Side-chain swaps in a nanobody against a CinA family protein

The target was the CinA family protein from Terrimonas ferruginea.

Target sequence: MINANLLNPIRDHLIQEQETLAVAESVTSGLLQFMFSQVDEASRFYEGGITVYNLQQKIRQLAVDPVHARQTNCVSEKVAEQMAKHVARLFGSNWGIGITGYASPVPEGNNKVYAYLAIAHGKEICYKGRLEAPEENAMAANQNYYAKSALTKLLMCLEQVVS

Starting nanobody, numbered sequentially along the chain: QVQLQESGGGLVQPGGSLRLSCAASGLTSDRYIMGWFRQAPGKEREFVAMILWSSGLADYADSVKGRFTISRDNGKNTVYLQMDSLKPEDTAVYYCAARRPTRFLSEEAESFDSWGQGTQVTVSS

Here is the predicted structure of the unmutated complex.
């Protein structure tokens, strides 16, 4: 897979600004981590990431608010924001990505396919939003769509940095 | 001040195409985000698409992805919205918008500080 048209500019921006990135995944299950690992010179900007696939691990590894996470089945804007901020803190990176959602229709998501994405820089959220996907798509296609969307939003954030 | 003027709206049958143009003036840098929003009667203004002026990197509302294409021509200071496979629910006034770069990427209408007057698109048989 490849998304080189997104990944290479992301690398170039981060290296030029001497900044680093970490990722926290749920629904994408390591796909963003894999994509960043494929980039030449990844070690200069990519600190790594973590897949936190359930409530307990989001709480344990990333200190996600347990009350709110239970109320939302871990699928909310606030959970994604906490994942983004807290993974950056965990890895000591400047940037953090958090993504949580559904890749296929399930009762907990009212049979809708959607995810929340957040991107943090330092203590601030540079992007937060909801990504929607067609219910009829295969799970892997939705996971790829979410990962590409995350790359697109990150690159847009990086290109909007004002000195 | 950034000034924006839309053109290209009109009446089209379902399944048809239209191309909207937005002439921009007063851009003080190449870092603006340009966008298209739309507003149907009785509804709030809705994000359609945005494009980074400098790189041409674009993003879309999920409801129009695969049907609409935003583009820009830096030499003409113009943003375009190519709308294909139009549906009756695309009927709206379409607005061109611009915002200065910030560290916060937002698709909310309130984050855009320059607006055109709008152009009507009607999709009807």
């Amino acid at each position: 897979m490849i998304n080189a048209n997104l990944l290479n500019p992301i690398r170039d921006h981060l290296i030029q600004e001497q900044e680093t990135l970490a990722v926290a995944e749920s629904v994408t299950s390591g796909l963003l981590q894999f994509m960043f690992s494929q980039v030449d010179e990844a070690s200069r900007f990519y600190e790594g990431g973590i897949t936190v696939y359930n409530l307990q691990q989001k709480i344990r590894q990333l200190a996600v608010d347990p009350v709110h996470a239970r109320q939302t089945n871990c699928v909310s804007e606030k959970v994604a924001e906490q994942m983004a901020k807290h993974v950056a803190r965990l890895f000591g990176s400047n940037w953090g990505i958090g993504i949580t959602g559904y890749a296929s229709p399930v009762p907990e998501g009212n049979n809708k396919v959607y995810a929340y994405l957040a991107i943090a820089h330092g203590k601030e959220i540079c992007y937060k939003g909801r990504l929607e996907a067609p219910e009829e798509n295969a799970m892997a296609a939705n996971q790829n769509y979410y990962a590409k969307s995350a790359l697109t939003k990150l690159l847009m954030c990086l290109e909007q940095v004002v000195s | 001040q950034v000034q924006l003027q839309e053109s290209g709206g009109g009446l089209v049958q379902p399944g048809g195409s239209l191309r909207l143009s937005c002439a921009a003036s007063g851009l003080t840098s190449d870092r603006y985000i340009m966008g298209w929003f739309r507003q149907a009667p009785g509804k709030e203004r809705e994000f359609v698409a945005m494009i980074l002026w400098s790189s041409g990197l674009a993003d879309y509302a999920d409801s129009v992805k695969g049907r609409f294409t935003i583009s820009r021509d830096n030499g003409k200071n113009t943003v375009y919205l190519q709308m294909d496979s139009l549906k009756p629910e695309d009927t709206a006034v379409y607005y061109c918008a611009a915002r200065r770069p910030t560290r916060f990427l937002s698709e909310e209408a309130e984050s855009f500080d320059s607006w055109g007057q709008g152009t009507q698109v009607t999709v009807s048989s």

Every structure and effect described here was computed, not measured.

The first variant carried S55K, made on the starting nanobody as the template, meaning the best design so far. In the binder's CDR2, S55 hydrogen-bonded to target E159. In terms of predicted binding, the swap made the binder far inferior to the template. The variant could not be placed reliably on the target, so no contacts explained why a lysine failed beside an acidic residue.

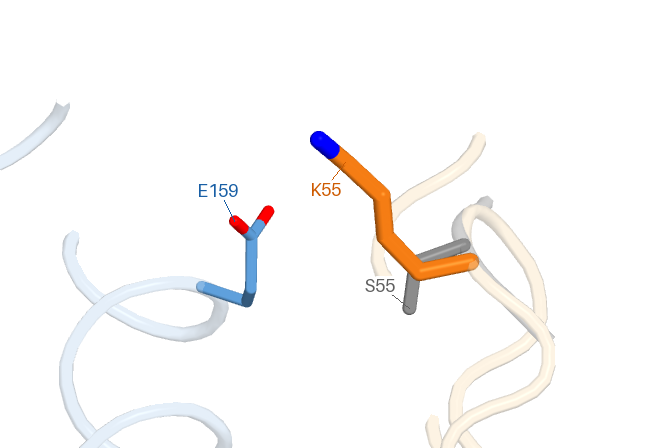
S55K beside target E159, with the old side chain gray, the new one orange and target residues blue. Throughout, dashed lines are the polar contacts of just the one model drawn; the description keeps to bonds found in a majority of the models.

L57T changed a CDR2 leucine that lay against target L155 and M156. Against the template, this variant won on predicted affinity, and it became the new template. T57 kept the L155 contact and hydrogen-bonded to target E159. Threonine, with both a methyl and a hydroxyl, probably suited this border between nonpolar and charged parts of the target helix.

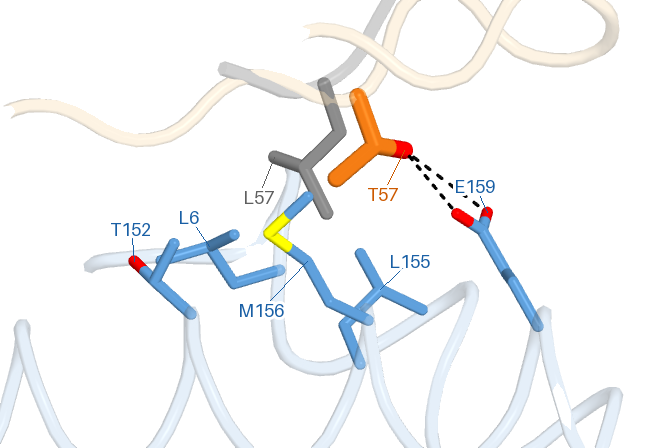
L57T with target L6, T152, L155, M156 and E159.

S55A+F104G altered the serine bonded to target E159 and a CDR3 phenylalanine resting on target I125. The calculation suggested poorer binding. A55 still touched E159 but could not hydrogen-bond to it, and G104 only grazed target C126. Losing either the hydroxyl or the ring could have been responsible.

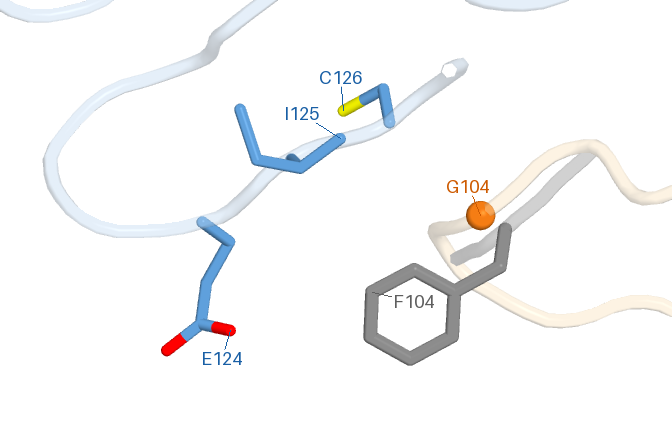
F104G with target E124, I125 and C126.

P101F+F104Y changed two CDR3 residues, which lay against target Q160 and I125 respectively. With this pair, the binder was predicted to hold the target far more tightly, and both swaps entered the template. F101 packed against Q160, while Y104 kept the I125 contact and added hydrogen bonds to target E124 and, through backbone, to Q160. A broader surface at 101 and a hydroxyl at 104 may both have helped, but their shares were not separated.

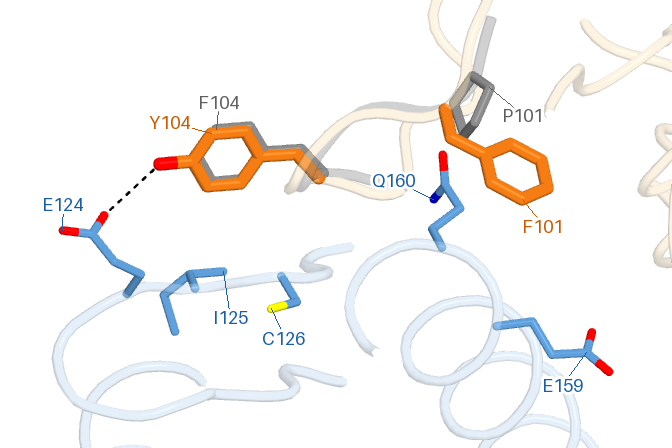
P101F+F104Y with target E124, I125, C126, E159 and Q160.

S55V again replaced the serine bonded to target E159. In modelled binding, it left the binder about on par with the template and was not kept. V55 rested against E159, and binder K65 gained a hydrogen bond to target Y145. The serine's bond appeared dispensable when a compact side chain could pack in its place.

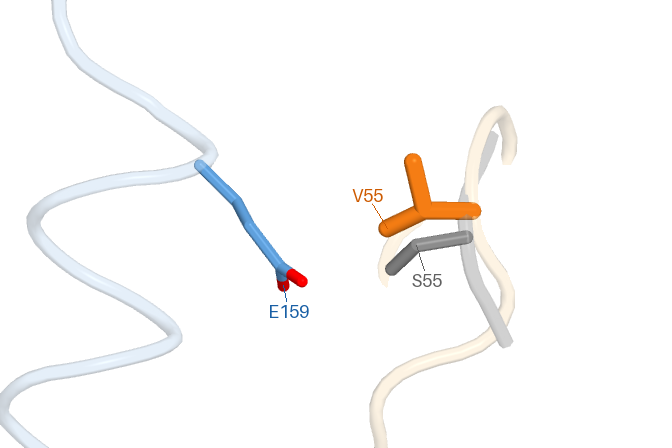
S55V beside target E159.

L52D+A58W changed a CDR2 leucine packed against target M156 and E159, and an alanine that just reached target T152 and M156. Against the template, the variant lost heavily on predicted affinity. No dependable binding geometry emerged. Aspartate may have been repelled by E159, or tryptophan may have been too bulky.

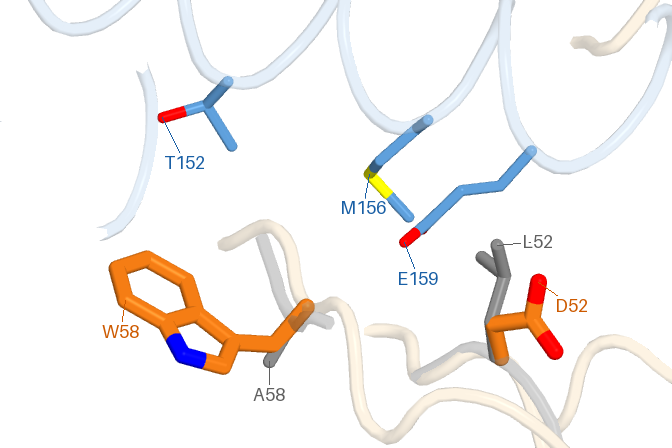
L52D+A58W laid onto the template's pose, with target T152, M156 and E159.

T102S+A109P lay in CDR3, where T102 made a backbone hydrogen bond to target Q160 and A109 had no lasting target contact. Modelling suggested better binding, and this variant became the template. S102 kept the bond, P109 likewise made no steady contact, and binder K65 gained a hydrogen bond to target Y145. The contacts at the swapped sites did not explain the gain, though proline might have stiffened the loop in a useful shape.

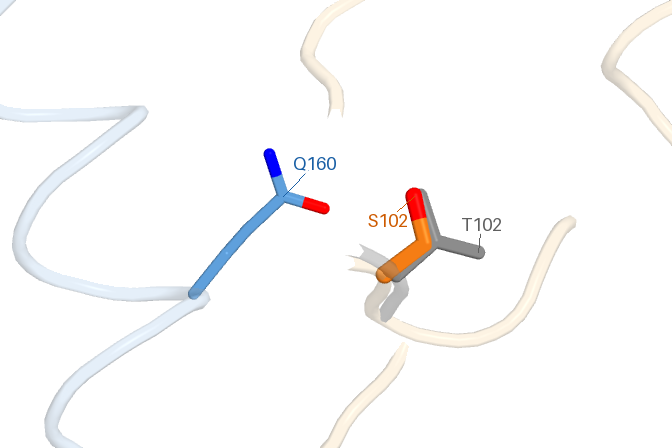
T102S beside target Q160.

F101R+Y104F replaced the ring lying on target Q160 and the tyrosine bonded to target E124 and Q160. This binder was predicted to hold the target far more loosely. R101 still touched Q160 and reached the backbone of target E159, but F104 merely packed against E124, and binder R31 lost its bond to the Q160 backbone. The new arginine bond apparently could not offset what was removed.

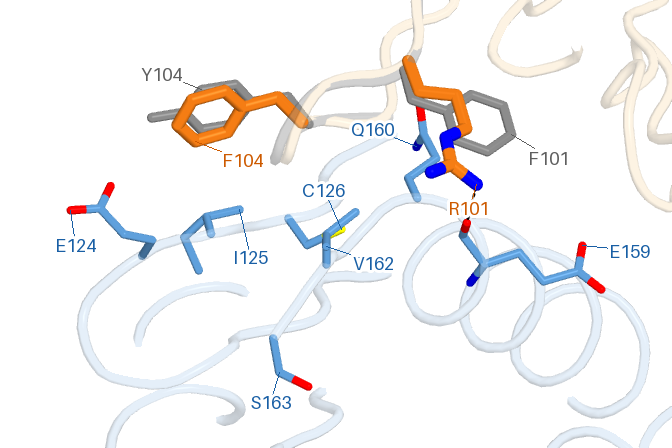
F101R+Y104F with target E124, I125, C126, E159, Q160, V162 and S163.

L52K+Y104R put positive charges in place of the leucine on target M156 and E159 and the tyrosine bonded to target E124 and Q160. In predicted binding, the pair made the binder far inferior to the template. K52 formed a salt bridge with E159 and hydrogen bonds to the target backbone, but R104 lost the tyrosine's bonds and sat near target K128. Repulsion there, or the cost of stripping water from K52, may have outweighed the new bonds.

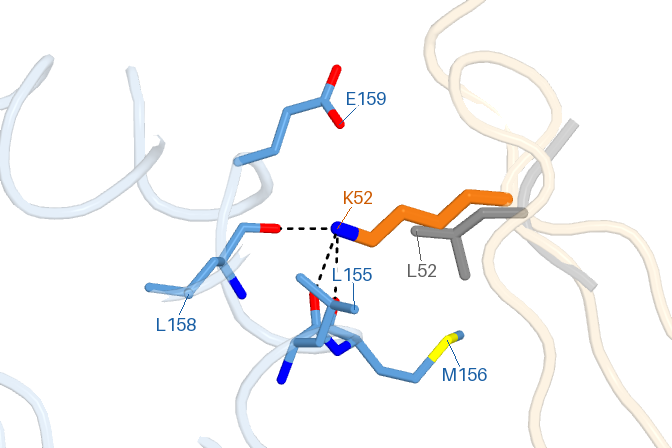
L52K with target L155, M156, L158 and E159.

L105W enlarged a CDR3 leucine that nestled among target Y127, K153, M156 and C157 and made a backbone-to-backbone hydrogen bond with target C126. The variant lost to the template by a wide margin in computed affinity. W105 kept the packing partners and added target Q160, but the C126 bond disappeared. The large ring probably pushed the two backbones apart.

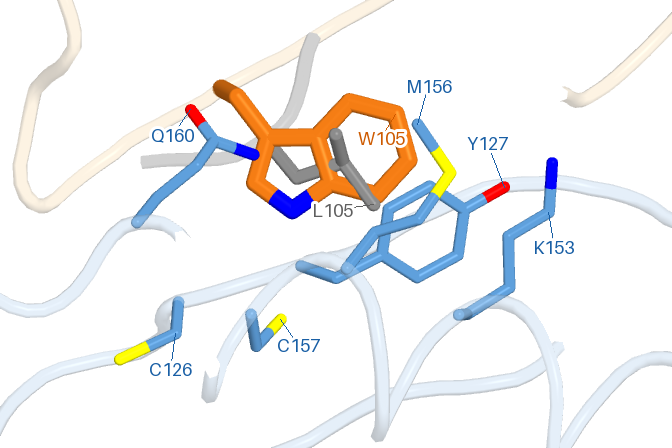
L105W with target C126, Y127, K153, M156, C157 and Q160.

D59W+E107W replaced the binder's acidic residues that formed salt bridges with target K153; D59 also lay against target T152 and M156. The calculation suggested much poorer binding and gave no trustworthy arrangement of the complex. Leaving K153 without its charge partners was a likely cause, although added bulk could also have mattered.

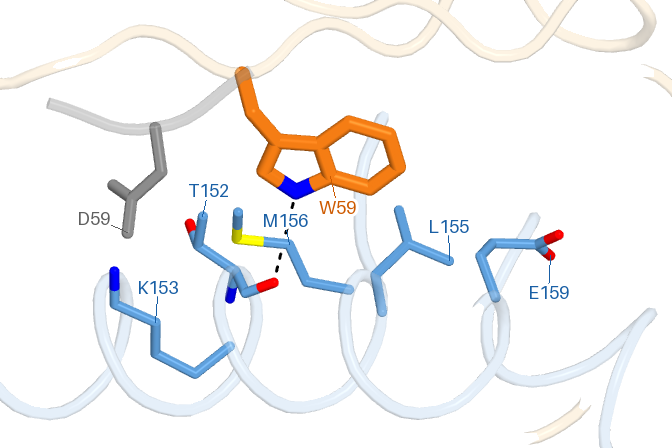
D59W with target T152, K153, L155, M156 and E159.

L105F returned to the leucine bonded to target C126 and enclosed by target Y127, K153, M156 and C157. With this swap, the binder was expected to bind far more loosely. F105 kept all those contacts and reached target Q160, yet binder K65 lost its bonds to target Y145 and S149. Fitting the ring may have shifted the nanobody at the expense of its framework contacts.

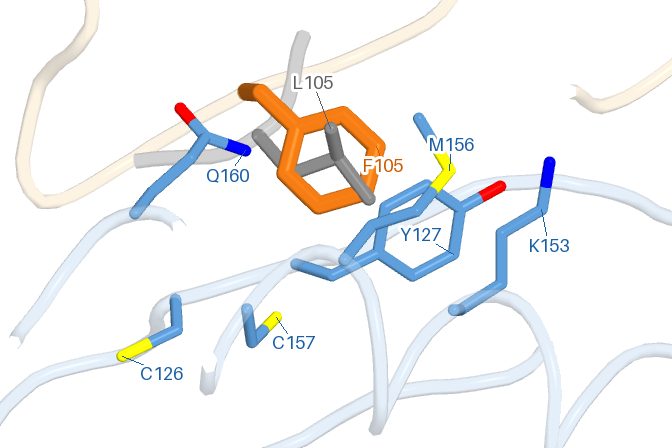
L105F with target C126, Y127, K153, M156, C157 and Q160.

R31H+A58Y changed the CDR1 arginine bonded to the backbone of target Q160 and the alanine at the edge of target T152 and M156. In modelled binding, the pair left the binder roughly level with the template, which was retained. H31 lay against target V162, Y58 made only glancing contact, and binder R99 gained a bond to Q160. Both positions seemed to allow some variation.

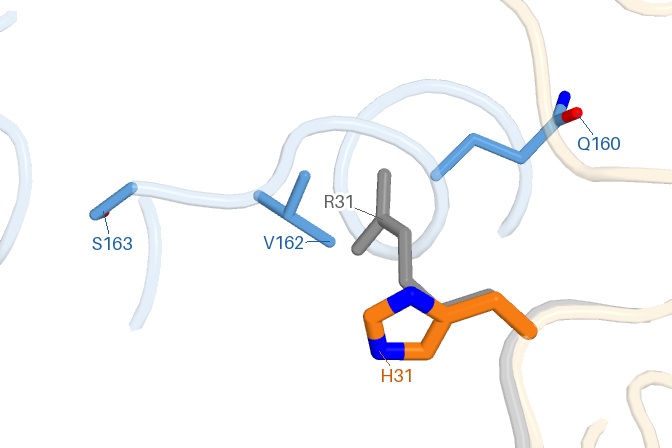
R31H with target Q160, V162 and S163.

F101R, now alone, replaced the phenylalanine on target Q160. Against the template, the variant lost heavily on predicted affinity. R101 still packed against Q160, but binder R31 again lost its bond to that residue's backbone. This swap was thus sufficient for a large loss with Y104 intact, perhaps because a flexible, charged chain covered Q160 less well and disturbed R31.

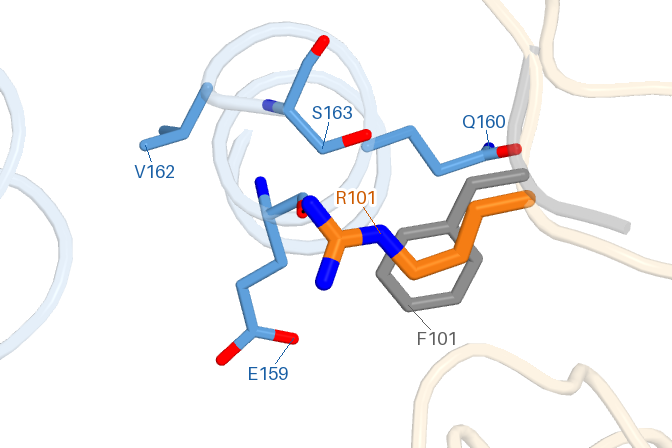
F101R with target E159, Q160, V162 and S163.

R31Y+L105R altered the arginine bonded to the backbone of target Q160 and the leucine seated between target Y127 and the helix bearing K153. Modelling suggested much poorer binding, with no reliable placement of the binder. A positive charge in a largely nonpolar pocket beside K153 was a plausible cause, but R31Y could not be excluded.

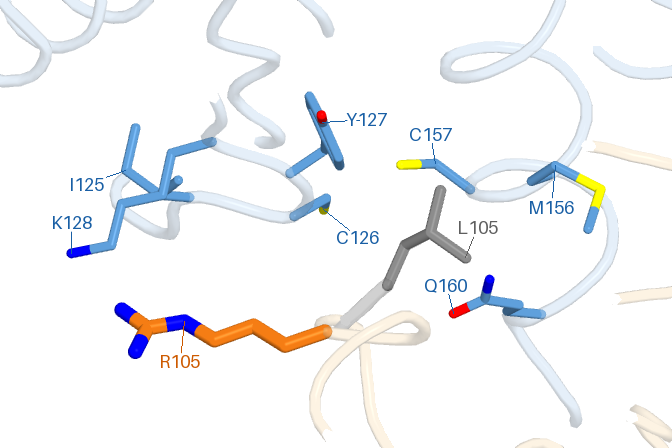
L105R with target I125, C126, Y127, K128, M156, C157 and Q160.

L105D put a short acidic side chain where leucine touched target Y127, K153, M156 and C157. This binder was predicted to hold the target far more loosely, and its position on the target was uncertain. Even with K153 nearby, burying a carboxylate was probably costly. Together with the aromatic swaps, this suggested a pocket selective for both shape and nonpolar character.

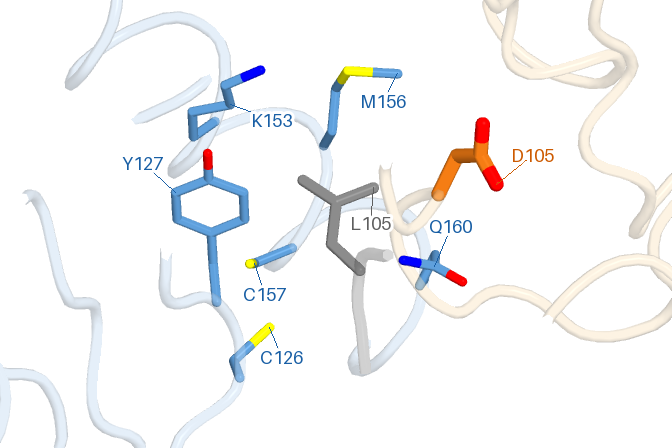
L105D laid onto the template's pose, with target C126, Y127, K153, M156, C157 and Q160.

S54G+F112Y changed a CDR2 and a CDR3 residue, neither in steady contact with the target. In predicted binding, the pair left the binder about equal to the template and was not carried forward. Neither new residue engaged the target. Binder Y104 traded its hydrogen bonds for packing against target C126, Y127 and K128, possibly an even exchange.

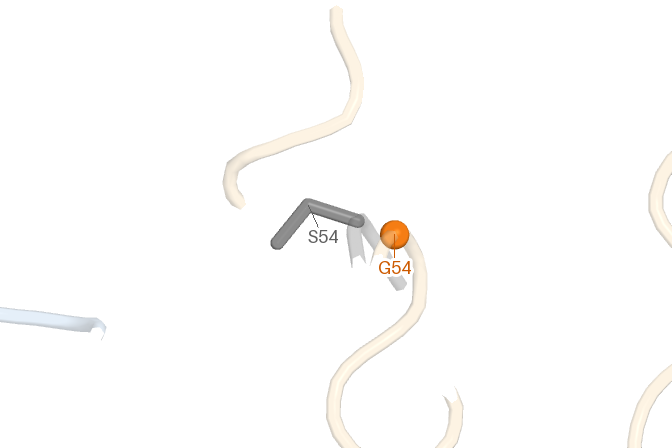
S54G, with no target residue close enough to be drawn.

T57G+R100N replaced the threonine that touched target L155 and bonded to target E159, and a CDR3 arginine that brushed target Q160. The variant fell far behind the template in computed affinity. G57 scarcely reached the helix, N100 made no steady contact, and binder R31 and Y104 lost their bonds to target Q160 and E124 respectively. Removing the threonine side chain, altering the shape of CDR3, or both could have accounted for this.

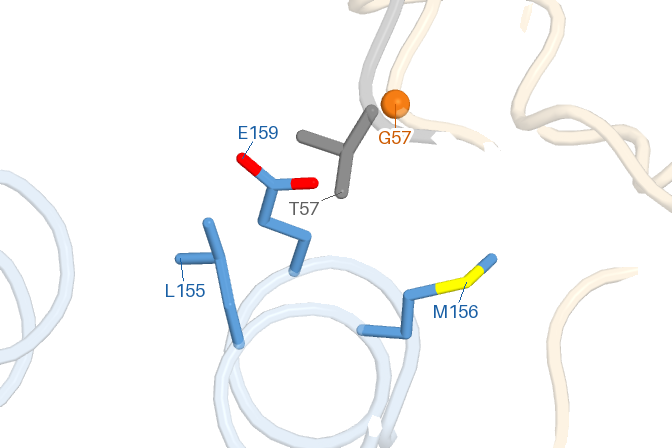
T57G with target L155, M156 and E159.

The best design overall carried L57T+P101F+T102S+F104Y+A109P. It was predicted to bind far better than the starting nanobody, through a confidently modelled interface.

Final sequence: QVQLQESGGGLVQPGGSLRLSCAASGLTSDRYIMGWFRQAPGKEREFVAMILWSSGTADYADSVKGRFTISRDNGKNTVYLQMDSLKPEDTAVYYCAARRFSRYLSEEPESFDSWGQGTQVTVSS

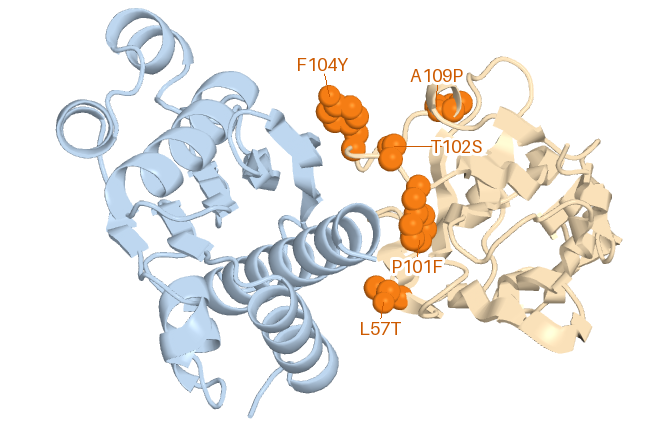
The final complex, with the target pale blue, the binder pale orange and side chains that differ from the start as orange spheres.

The predictions favored a binder that covered the target helix from T152 to Q160 and paired with the neighboring strand at C126. At binder position 105 they favored leucine over every aromatic or charged replacement tried. Around it they favored phenylalanine at 101 against target Q160, tyrosine at 104 near target E124, and threonine at 57 between target L155 and E159, with binder S102 and P109 supported only as a pair. The best design also kept nonpolar L52 on target M156, acidic D59 and E107 around target K153, and framework D62 and K65 against target Y145, although none of these was swapped alone.

Binder position 55 accepted serine or valine, while 31, 54, 58 and 112 tolerated some paired swaps. The predictions argued against charge or extra bulk at 105, lysine at 55 and arginine at 101. They also disfavored combinations that put charge at 52 or 104, reduced 57 or 104 to glycine, or replaced the acidic partners of target K153 with tryptophan.